# Mutating an antibody against a Natronococcus output domain

The target is a halobacterial output domain-containing protein from Natronococcus. The antibody Fv covers a surface made of short helical stretches and the loops beside them, where nonpolar side chains lie among acidic ones.

Target sequence: MSVSPPSDRLTPIDDAAGRTVYYDADRDTYHVWWTDDGPQSASTALVLAVGAVLETDPAELEALSRRVDPDALDALFSHWARHGLESGRVSFQFARCSVTGYASGEFRIELPDSD

Starting design: VH: EVKLEESGGGLVQPGGSMKLSCAASGFTFSVEQMDWVRQSPEKGLEWVAEINAPVFGGAIHYAESVKGRFTVSRDDSKSSVYLQMNSLRAEDTGIYYCSGRKLYYWGQGTLVTVSA VL: QVVLTQSPGIMSASPGEKVTITCSASSSVKSMYWFQQKPGTSPKLWIYSTSRLASGVPARFRGSGSGTSYSLTISRMEAEDAATYYCQQNSENPVTFGGGTKLEIK

Predicted structure:
Amino acid sequence: MSVSPPSDRLTPIDDAAGRTVYYDADRDTYHVWWTDDGPQSASTALVLAVGAVLETDPAELEALSRRVDPDALDALFSHWARHGLESGRVSFQFARCSVTGYASGEFRIELPDSD
Amino acid sequence: EVKLEESGGGLVQPGGSMKLSCAASGFTFSVEQMDWVRQSPEKGLEWVAEINAPVFGGAIHYAESVKGRFTVSRDDSKSSVYLQMNSLRAEDTGIYYCSGRKLYYWGQGTLVTVSA
Amino acid sequence: QVVLTQSPGIMSASPGEKVTITCSASSSVKSMYWFQQKPGTSPKLWIYSTSRLASGVPARFRGSGSGTSYSLTISRMEAEDAATYYCQQNSENPVTFGGGTKLEIK
């Protein structure tokens, strides 16, 4: 079962690697989907998406390793994909964003409220 | 198109120093681990050093054979990685490859010859 | 460190023959990588994560294995497949390579 909103609510933006990040204006959230069909890891997909959302080069972002072990995150997403799991999630803060990763391979990214 | 271009190789005397450079394009350098690997007829392919992207912690590791003599560094603003080689020995002779995305991408190599 | 032993060291195959190259690890590893190198060129990633073909690799190539025993198989040898093949592990530090298998066309 898909955890993403219907596609007619999503506005595409691209990251530096050409992966599409989608914006849901109703929820003010950003979405990217990682799949285990290429050499790019889930943690790399997340970093690129957050960079696109914040319009910031990954070199200038907070280190993801300060928030979550990137190898452990990659292993978790690979495990979910190999076993076809449909439920499961992990949440953490990264680069001032709230990030939720889902067993589907989706990352949901929420910016903080501005002050 | 991914490109990795090594430079800085050449002839050097034992005990000498040399700095290799590698310029990268065609991929997002700032999210990728970069490696140096060397190749010689005597030892085959031998991993030399790695440097991870800062966003993943920036960890640096060296082969035991070069530890204390070689220093790897990166400049993400120039999409470049470097290998400073000091106290060179005859057994350091070989073709030095720059590699990215944990050995997924390879350059054409630069020859380093350490000979009296 | 993990020692990778490739077998055979050198082999020849006629066009259309099935080719199998093996890589044995001195201790268990999570996956195996394979590289193709032709004379005068750099290694190219050929198979990653044990069984996944890199971009542009012909479908006649297959990778398999687990634990300490891994293989690269070509279902039908073609002249362009003549090269040296290296296995590589990154499950344990330091990263290590096999000694290579030189595959020649008859």

HC and LC mark the antibody's heavy and light chains, each numbered sequentially rather than by an antibody scheme. All structures and effects on binding described here are computed, not measured.

At the outset, HC CDR-H1 lies against the target's Thr44, Leu48 and Asp57 to Ala59, while CDR-H2 reaches Val47, Leu64, Ser65 and Pro70. CDR-H3 and the LC meet the target loop from Asp36 to Pro39. Each variant is made from, and compared with, the working design, meaning the best one so far.

## HC Thr28Ser

What happens when HC Thr28Ser removes a methyl group from CDR-H1? The variant is predicted to bind far worse. The threonine rests on target Leu48, whereas the serine variant has no reliable pose. Serine keeps the hydroxyl, so the missing nonpolar surface is a plausible cause. The starting design remains the working design.

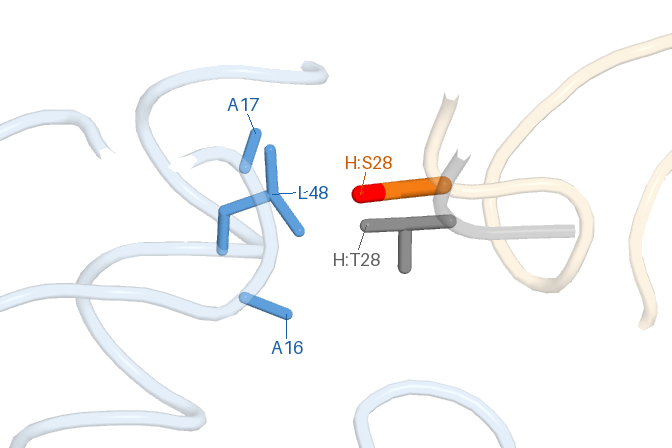
HC Thr28Ser near target Ala17 and Leu48, with the old side chain in gray, the new one in orange and target residues in blue. Each close-up shows one of several predicted models, with close polar atoms joined by dashes; the text goes by what most predictions agree on, which may be fewer bonds.

## HC Val55Trp

How does CDR-H2 take the larger ring system of HC Val55Trp? This mutation is expected to reduce affinity sharply and is dropped. The valine packs against target Val47 while its backbone hydrogen-bonds to that of target Leu64. The model cannot place the variant with confidence, perhaps because an indole is too bulky to let the backbones meet.

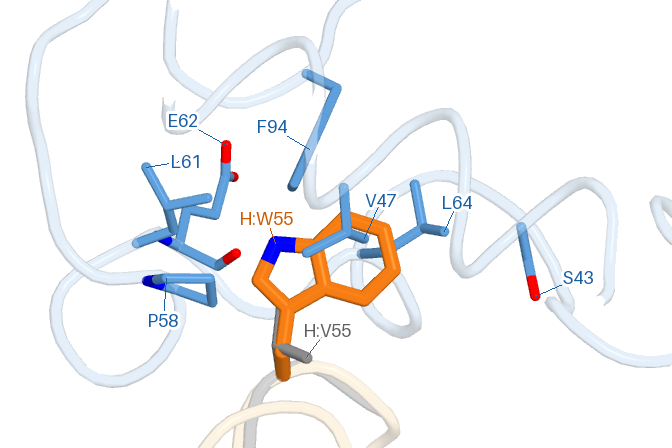
HC Val55Trp near target Val47, Leu61 and Leu64, with the variant laid onto the earlier design's pose.

## HC Pro54Ile/Gly57Arg

What follows from changing two CDR-H2 residues with HC Pro54Ile/Gly57Arg? Predicted binding is much worse, so neither mutation stays. The proline only grazes target Ala63, and the glycine backbone hydrogen-bonds to target Ser65. No dependable pose emerges for the pair. Proline and glycine both shape loops, so either loss could be responsible.

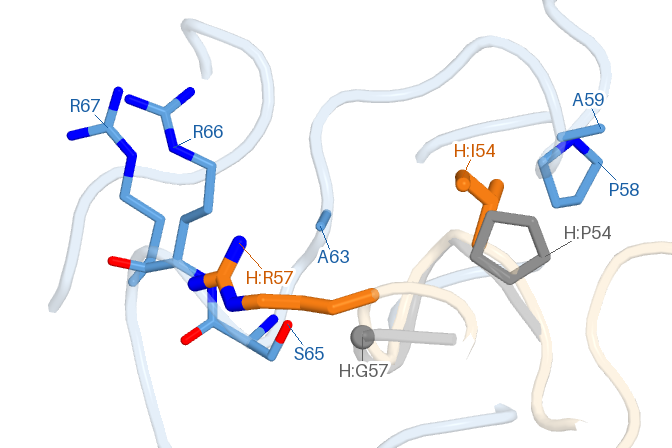
HC Pro54Ile/Gly57Arg near target Ala63, Ser65 and Arg66, with the variant laid onto the earlier design's pose.

## LC Tyr48Ile

What does the framework mutation LC Tyr48Ile do? It is expected to reduce affinity greatly, and the tyrosine stays. That residue merely brushes target Asp37 and Gly38, yet the variant's placement is uncertain. Such light contacts do not explain the loss, though the ring may support neighboring antibody loops.

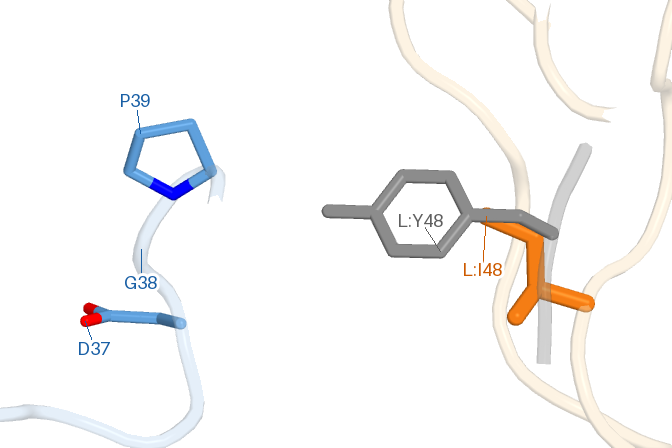
LC Tyr48Ile beside target Asp37, Gly38 and Pro39.

## HC Gly57Met

How does CDR-H2 respond to gaining a side chain through HC Gly57Met? The variant is predicted to bind much worse and is set aside. Glycine offers a backbone hydrogen bond to target Ser65, while methionine leaves no trustworthy pose. Together with the arginine variant, this suggests that the position needs glycine's backbone freedom or lacks room for a long side chain.

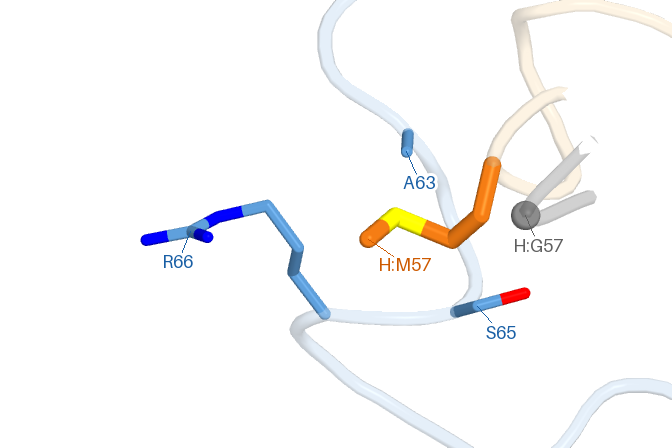
HC Gly57Met beside target Ala63, Ser65 and Arg66.

## HC Val31Ala/LC Tyr48His

Where does HC Val31Ala/LC Tyr48His, with one mutation in each chain, leave the design? It is predicted to bind far worse, and both are discarded. The CDR-H1 valine nestles against target Thr44, Leu48 and Pro58, and the tyrosine skims target Asp37 and Gly38. The variant cannot be positioned reliably. Alanine would cover less of that largely nonpolar patch, but the histidine may also contribute.

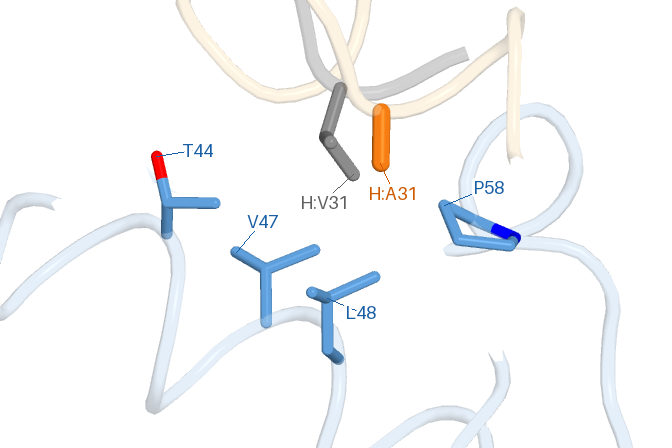
HC Val31Ala among target Thr44, Val47, Leu48 and Pro58.

## HC Arg101Lys

What comes of exchanging one positive residue for another in CDR-H3, with HC Arg101Lys? This is expected to enhance affinity, and the variant becomes the working design. Arginine makes only glancing contact with target Pro39 and Gln40, whereas lysine packs against Pro39. Its slimmer, flexible chain probably settles on the proline ring more easily.

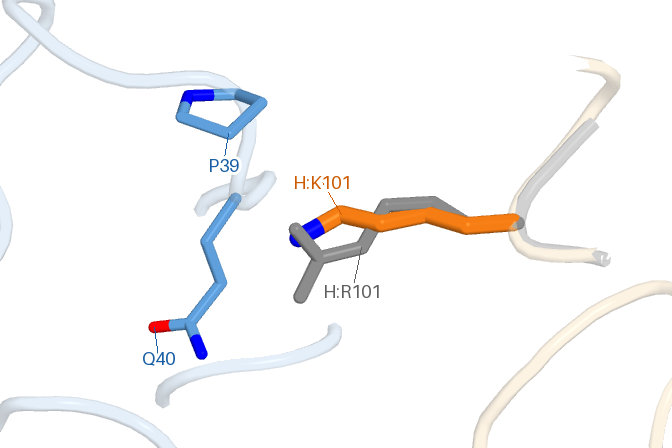
HC Arg101Lys beside target Pro39 and Gln40.

## HC Val55Asp

How does a negative charge fare in CDR-H2, introduced by HC Val55Asp? A large drop in affinity is predicted, so valine stays. In place of its packing on target Val47 and backbone bond to target Leu64, there is no convincing pose. Burying a carboxylate against nonpolar residues is costly, which probably matters here.

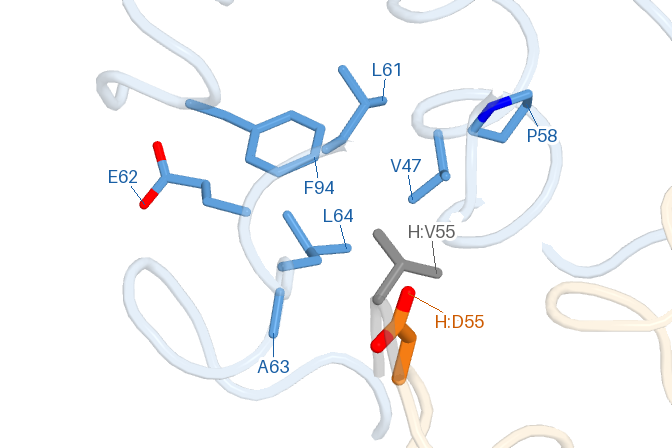
HC Val55Asp near target Val47, Leu61, Leu64 and Phe94.

## HC Val55Arg/LC Arg52Ser

What if one chain gains an arginine and the other loses one, as in HC Val55Arg/LC Arg52Ser? The pair is expected to reduce affinity severely and is not kept. In the working design, the CDR-L2 arginine forms a salt bridge with target Asp36 and a hydrogen bond to its backbone. Serine cannot supply that charge, and the valine that fits against target Val47 is gone too. The pose is uncertain, and the two effects cannot be separated.

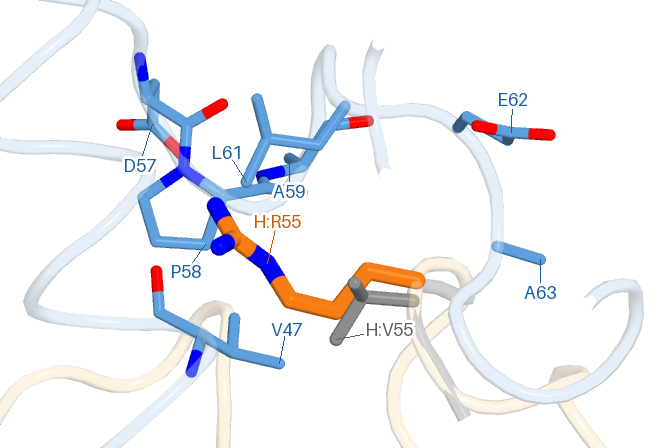
HC Val55Arg near target Val47, Leu61 and Glu62, with the variant laid onto the earlier design's pose.

## HC Thr28Arg

What does a long, charged side chain do in CDR-H1, with HC Thr28Arg? The variant is predicted to bind much worse, and the working design is unchanged. Threonine leans on target Leu48, but arginine yields no credible pose. Since both a smaller and a longer residue lose ground, the compact, branched shape may be what counts.

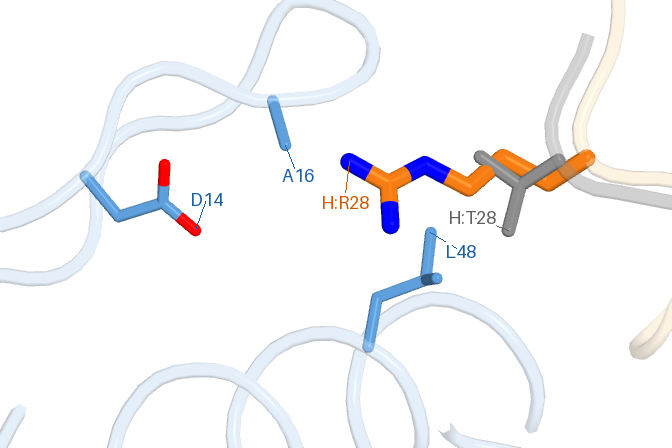
HC Thr28Arg near target Asp14, Ala16 and Leu48.

## HC Val55Ile

What difference does a single added carbon make in HC Val55Ile? The variant is predicted to bind worse and is left behind. Isoleucine keeps the contacts with target Val47 and Leu64, adds packing on target Leu61 and Ala63, and gains a backbone hydrogen bond with target Ser65. Elsewhere, however, HC Ser30 loses its hydrogen bond to target Asp57, and HC Asp76 leaves target Ala59. The extra bulk seems to shift the antibody, so local gains come at a wider cost.

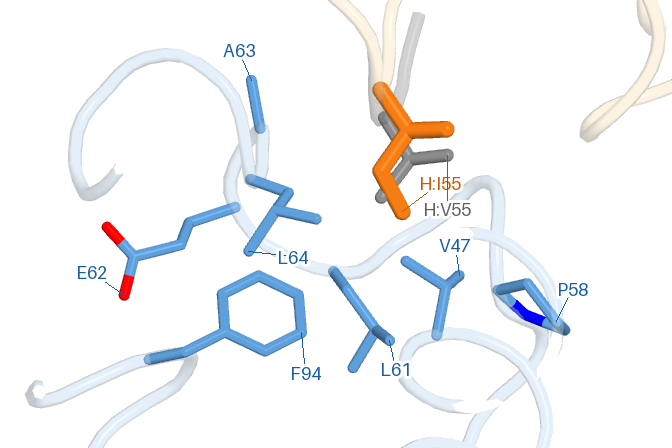
HC Val55Ile near target Val47, Leu61, Ala63 and Leu64.

## HC Tyr104Phe

What is the effect of removing a hydroxyl from CDR-H3 with HC Tyr104Phe? The variant is predicted to bind better and takes over as the working design. Both rings pack on target Pro39, so the contacts alone do not explain the gain. Phenylalanine may keep the favorable ring contact without the cost of partly burying a polar group.

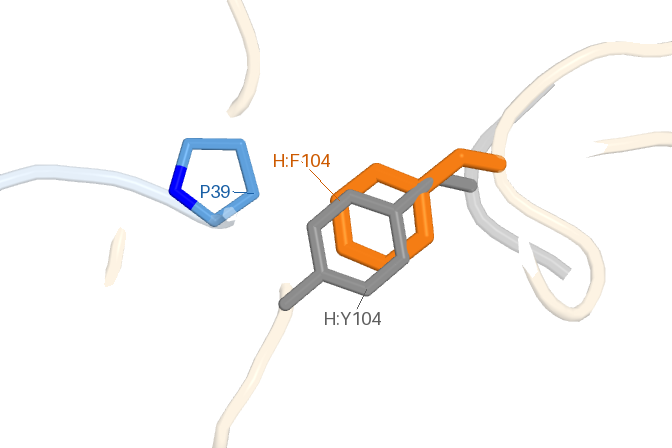
HC Tyr104Phe beside target Pro39.

## HC Thr28Val/LC Ser31Glu

How does HC Thr28Val/LC Ser31Glu, altering CDR-H1 and CDR-L1, compare? It is expected to enhance affinity, and both mutations join the working design. Valine packs on target Leu48 as threonine does, with a similar shape but a methyl replacing the hydroxyl. That chemistry suits a leucine neighbor. Neither serine nor glutamate at the LC position touches the target consistently, but without separate variants neither mutation can take the credit.

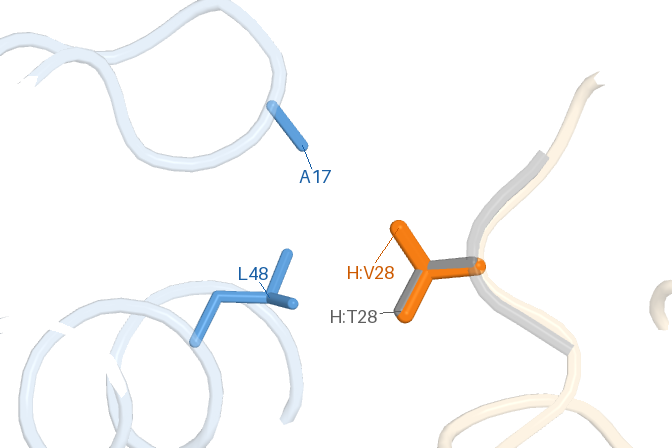
HC Thr28Val beside target Ala17 and Leu48.

## HC Pro54Asp/Phe56Leu

What does HC Pro54Asp/Phe56Leu do to CDR-H2? Predicted affinity falls steeply, and the pair is dropped. Phenylalanine spans target Ser43, Thr44, Val47, Leu64 and Pro70, while leucine no longer reaches Thr44 or Val47. Aspartate, like proline, hardly meets target Ala63. HC Val31 gains a backbone hydrogen bond to target Thr44, but HC Ser30 loses its hold on target Asp57, Pro58 and Ala59. An underfilled pocket, a reshaped loop or both could be the cause.

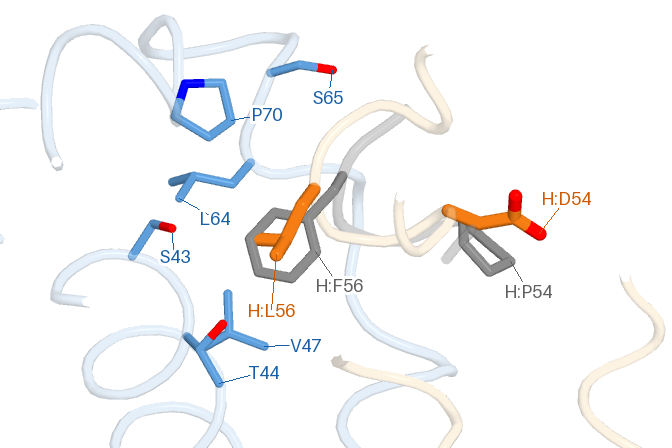
HC Pro54Asp/Phe56Leu, with target Ser43, Thr44, Val47, Leu64 and Pro70.

## HC Leu103Glu/LC Asn90Phe

What happens when CDR-H3 and CDR-L3 change together in HC Leu103Glu/LC Asn90Phe? This variant is predicted to bind worse, so it is not carried forward. Neither position makes lasting contact with the target before or after, yet HC Lys101 loses its packing on target Pro39. The effect is presumably indirect, through the way the antibody's loops support each other.

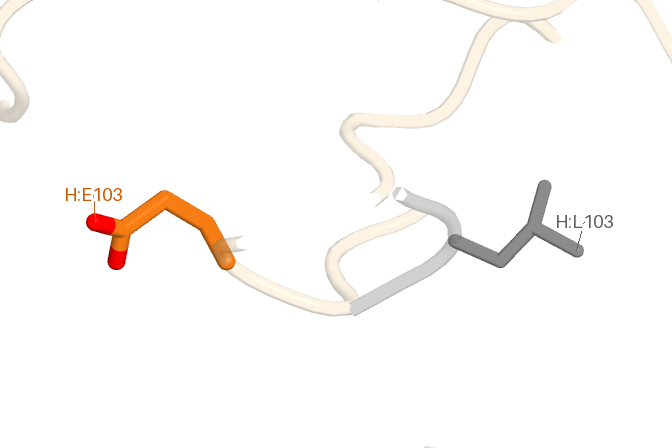
HC Leu103Glu, with the old binder laid onto the new pose and no target residue close enough to be drawn.

## HC Phe56Glu

How does swapping a CDR-H2 ring for a carboxylate, in HC Phe56Glu, turn out? It is expected to reduce affinity greatly, and phenylalanine stays. The ring sits in a largely nonpolar hollow lined by target Val47, Leu64 and Pro70, whereas the glutamate variant has no dependable pose. Like leucine, glutamate offers less nonpolar surface, and it probably pays for burying a charge as well.

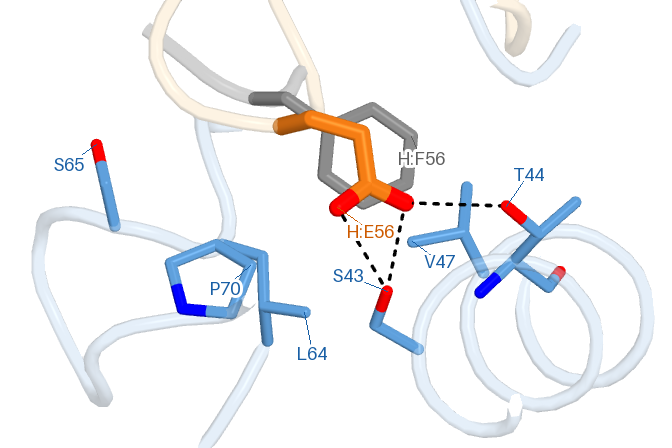
HC Phe56Glu among target Ser43, Thr44, Val47, Leu64 and Pro70.

## The resulting design

The best design carries HC Thr28Val/Arg101Lys/Tyr104Phe and LC Ser31Glu. It is predicted to bind far better than the start, and its interface is modelled with confidence.

Final design: VH: EVKLEESGGGLVQPGGSMKLSCAASGFVFSVEQMDWVRQSPEKGLEWVAEINAPVFGGAIHYAESVKGRFTVSRDDSKSSVYLQMNSLRAEDTGIYYCSGKKLFYWGQGTLVTVSA VL: QVVLTQSPGIMSASPGEKVTITCSASSSVKEMYWFQQKPGTSPKLWIYSTSRLASGVPARFRGSGSGTSYSLTISRMEAEDAATYYCQQNSENPVTFGGGTKLEIK

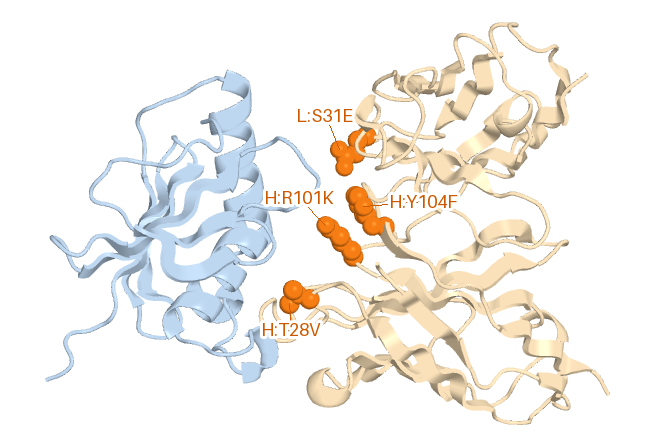
The whole final complex, with the target in pale blue, the antibody in pale orange and side chains that differ from the start as orange spheres.

## What this target wants

On the helical surface, the predictions favor closely fitted nonpolar side chains. These are a small branched residue at HC 28 against target Leu48, valine at HC 55 against target Val47, and phenylalanine at HC 56 between target Thr44, Leu64 and Pro70. HC Val31 adds packing, although it is never changed alone. They also favor keeping HC Gly57 and the hydrogen bonds from the HC to target Asp57, Leu64 and Ser65.

Around target Pro39, the models prefer HC Lys101 and Phe104 together with LC Tyr48, while LC Arg52 pairs with target Asp36 nearby.

They disfavor charges at HC 28, 55 and 56, anything bulkier than valine at HC 55, and long side chains at HC 57. Replacing HC Pro54 or residues that support the loops also looks risky, though that evidence comes mostly from paired mutations.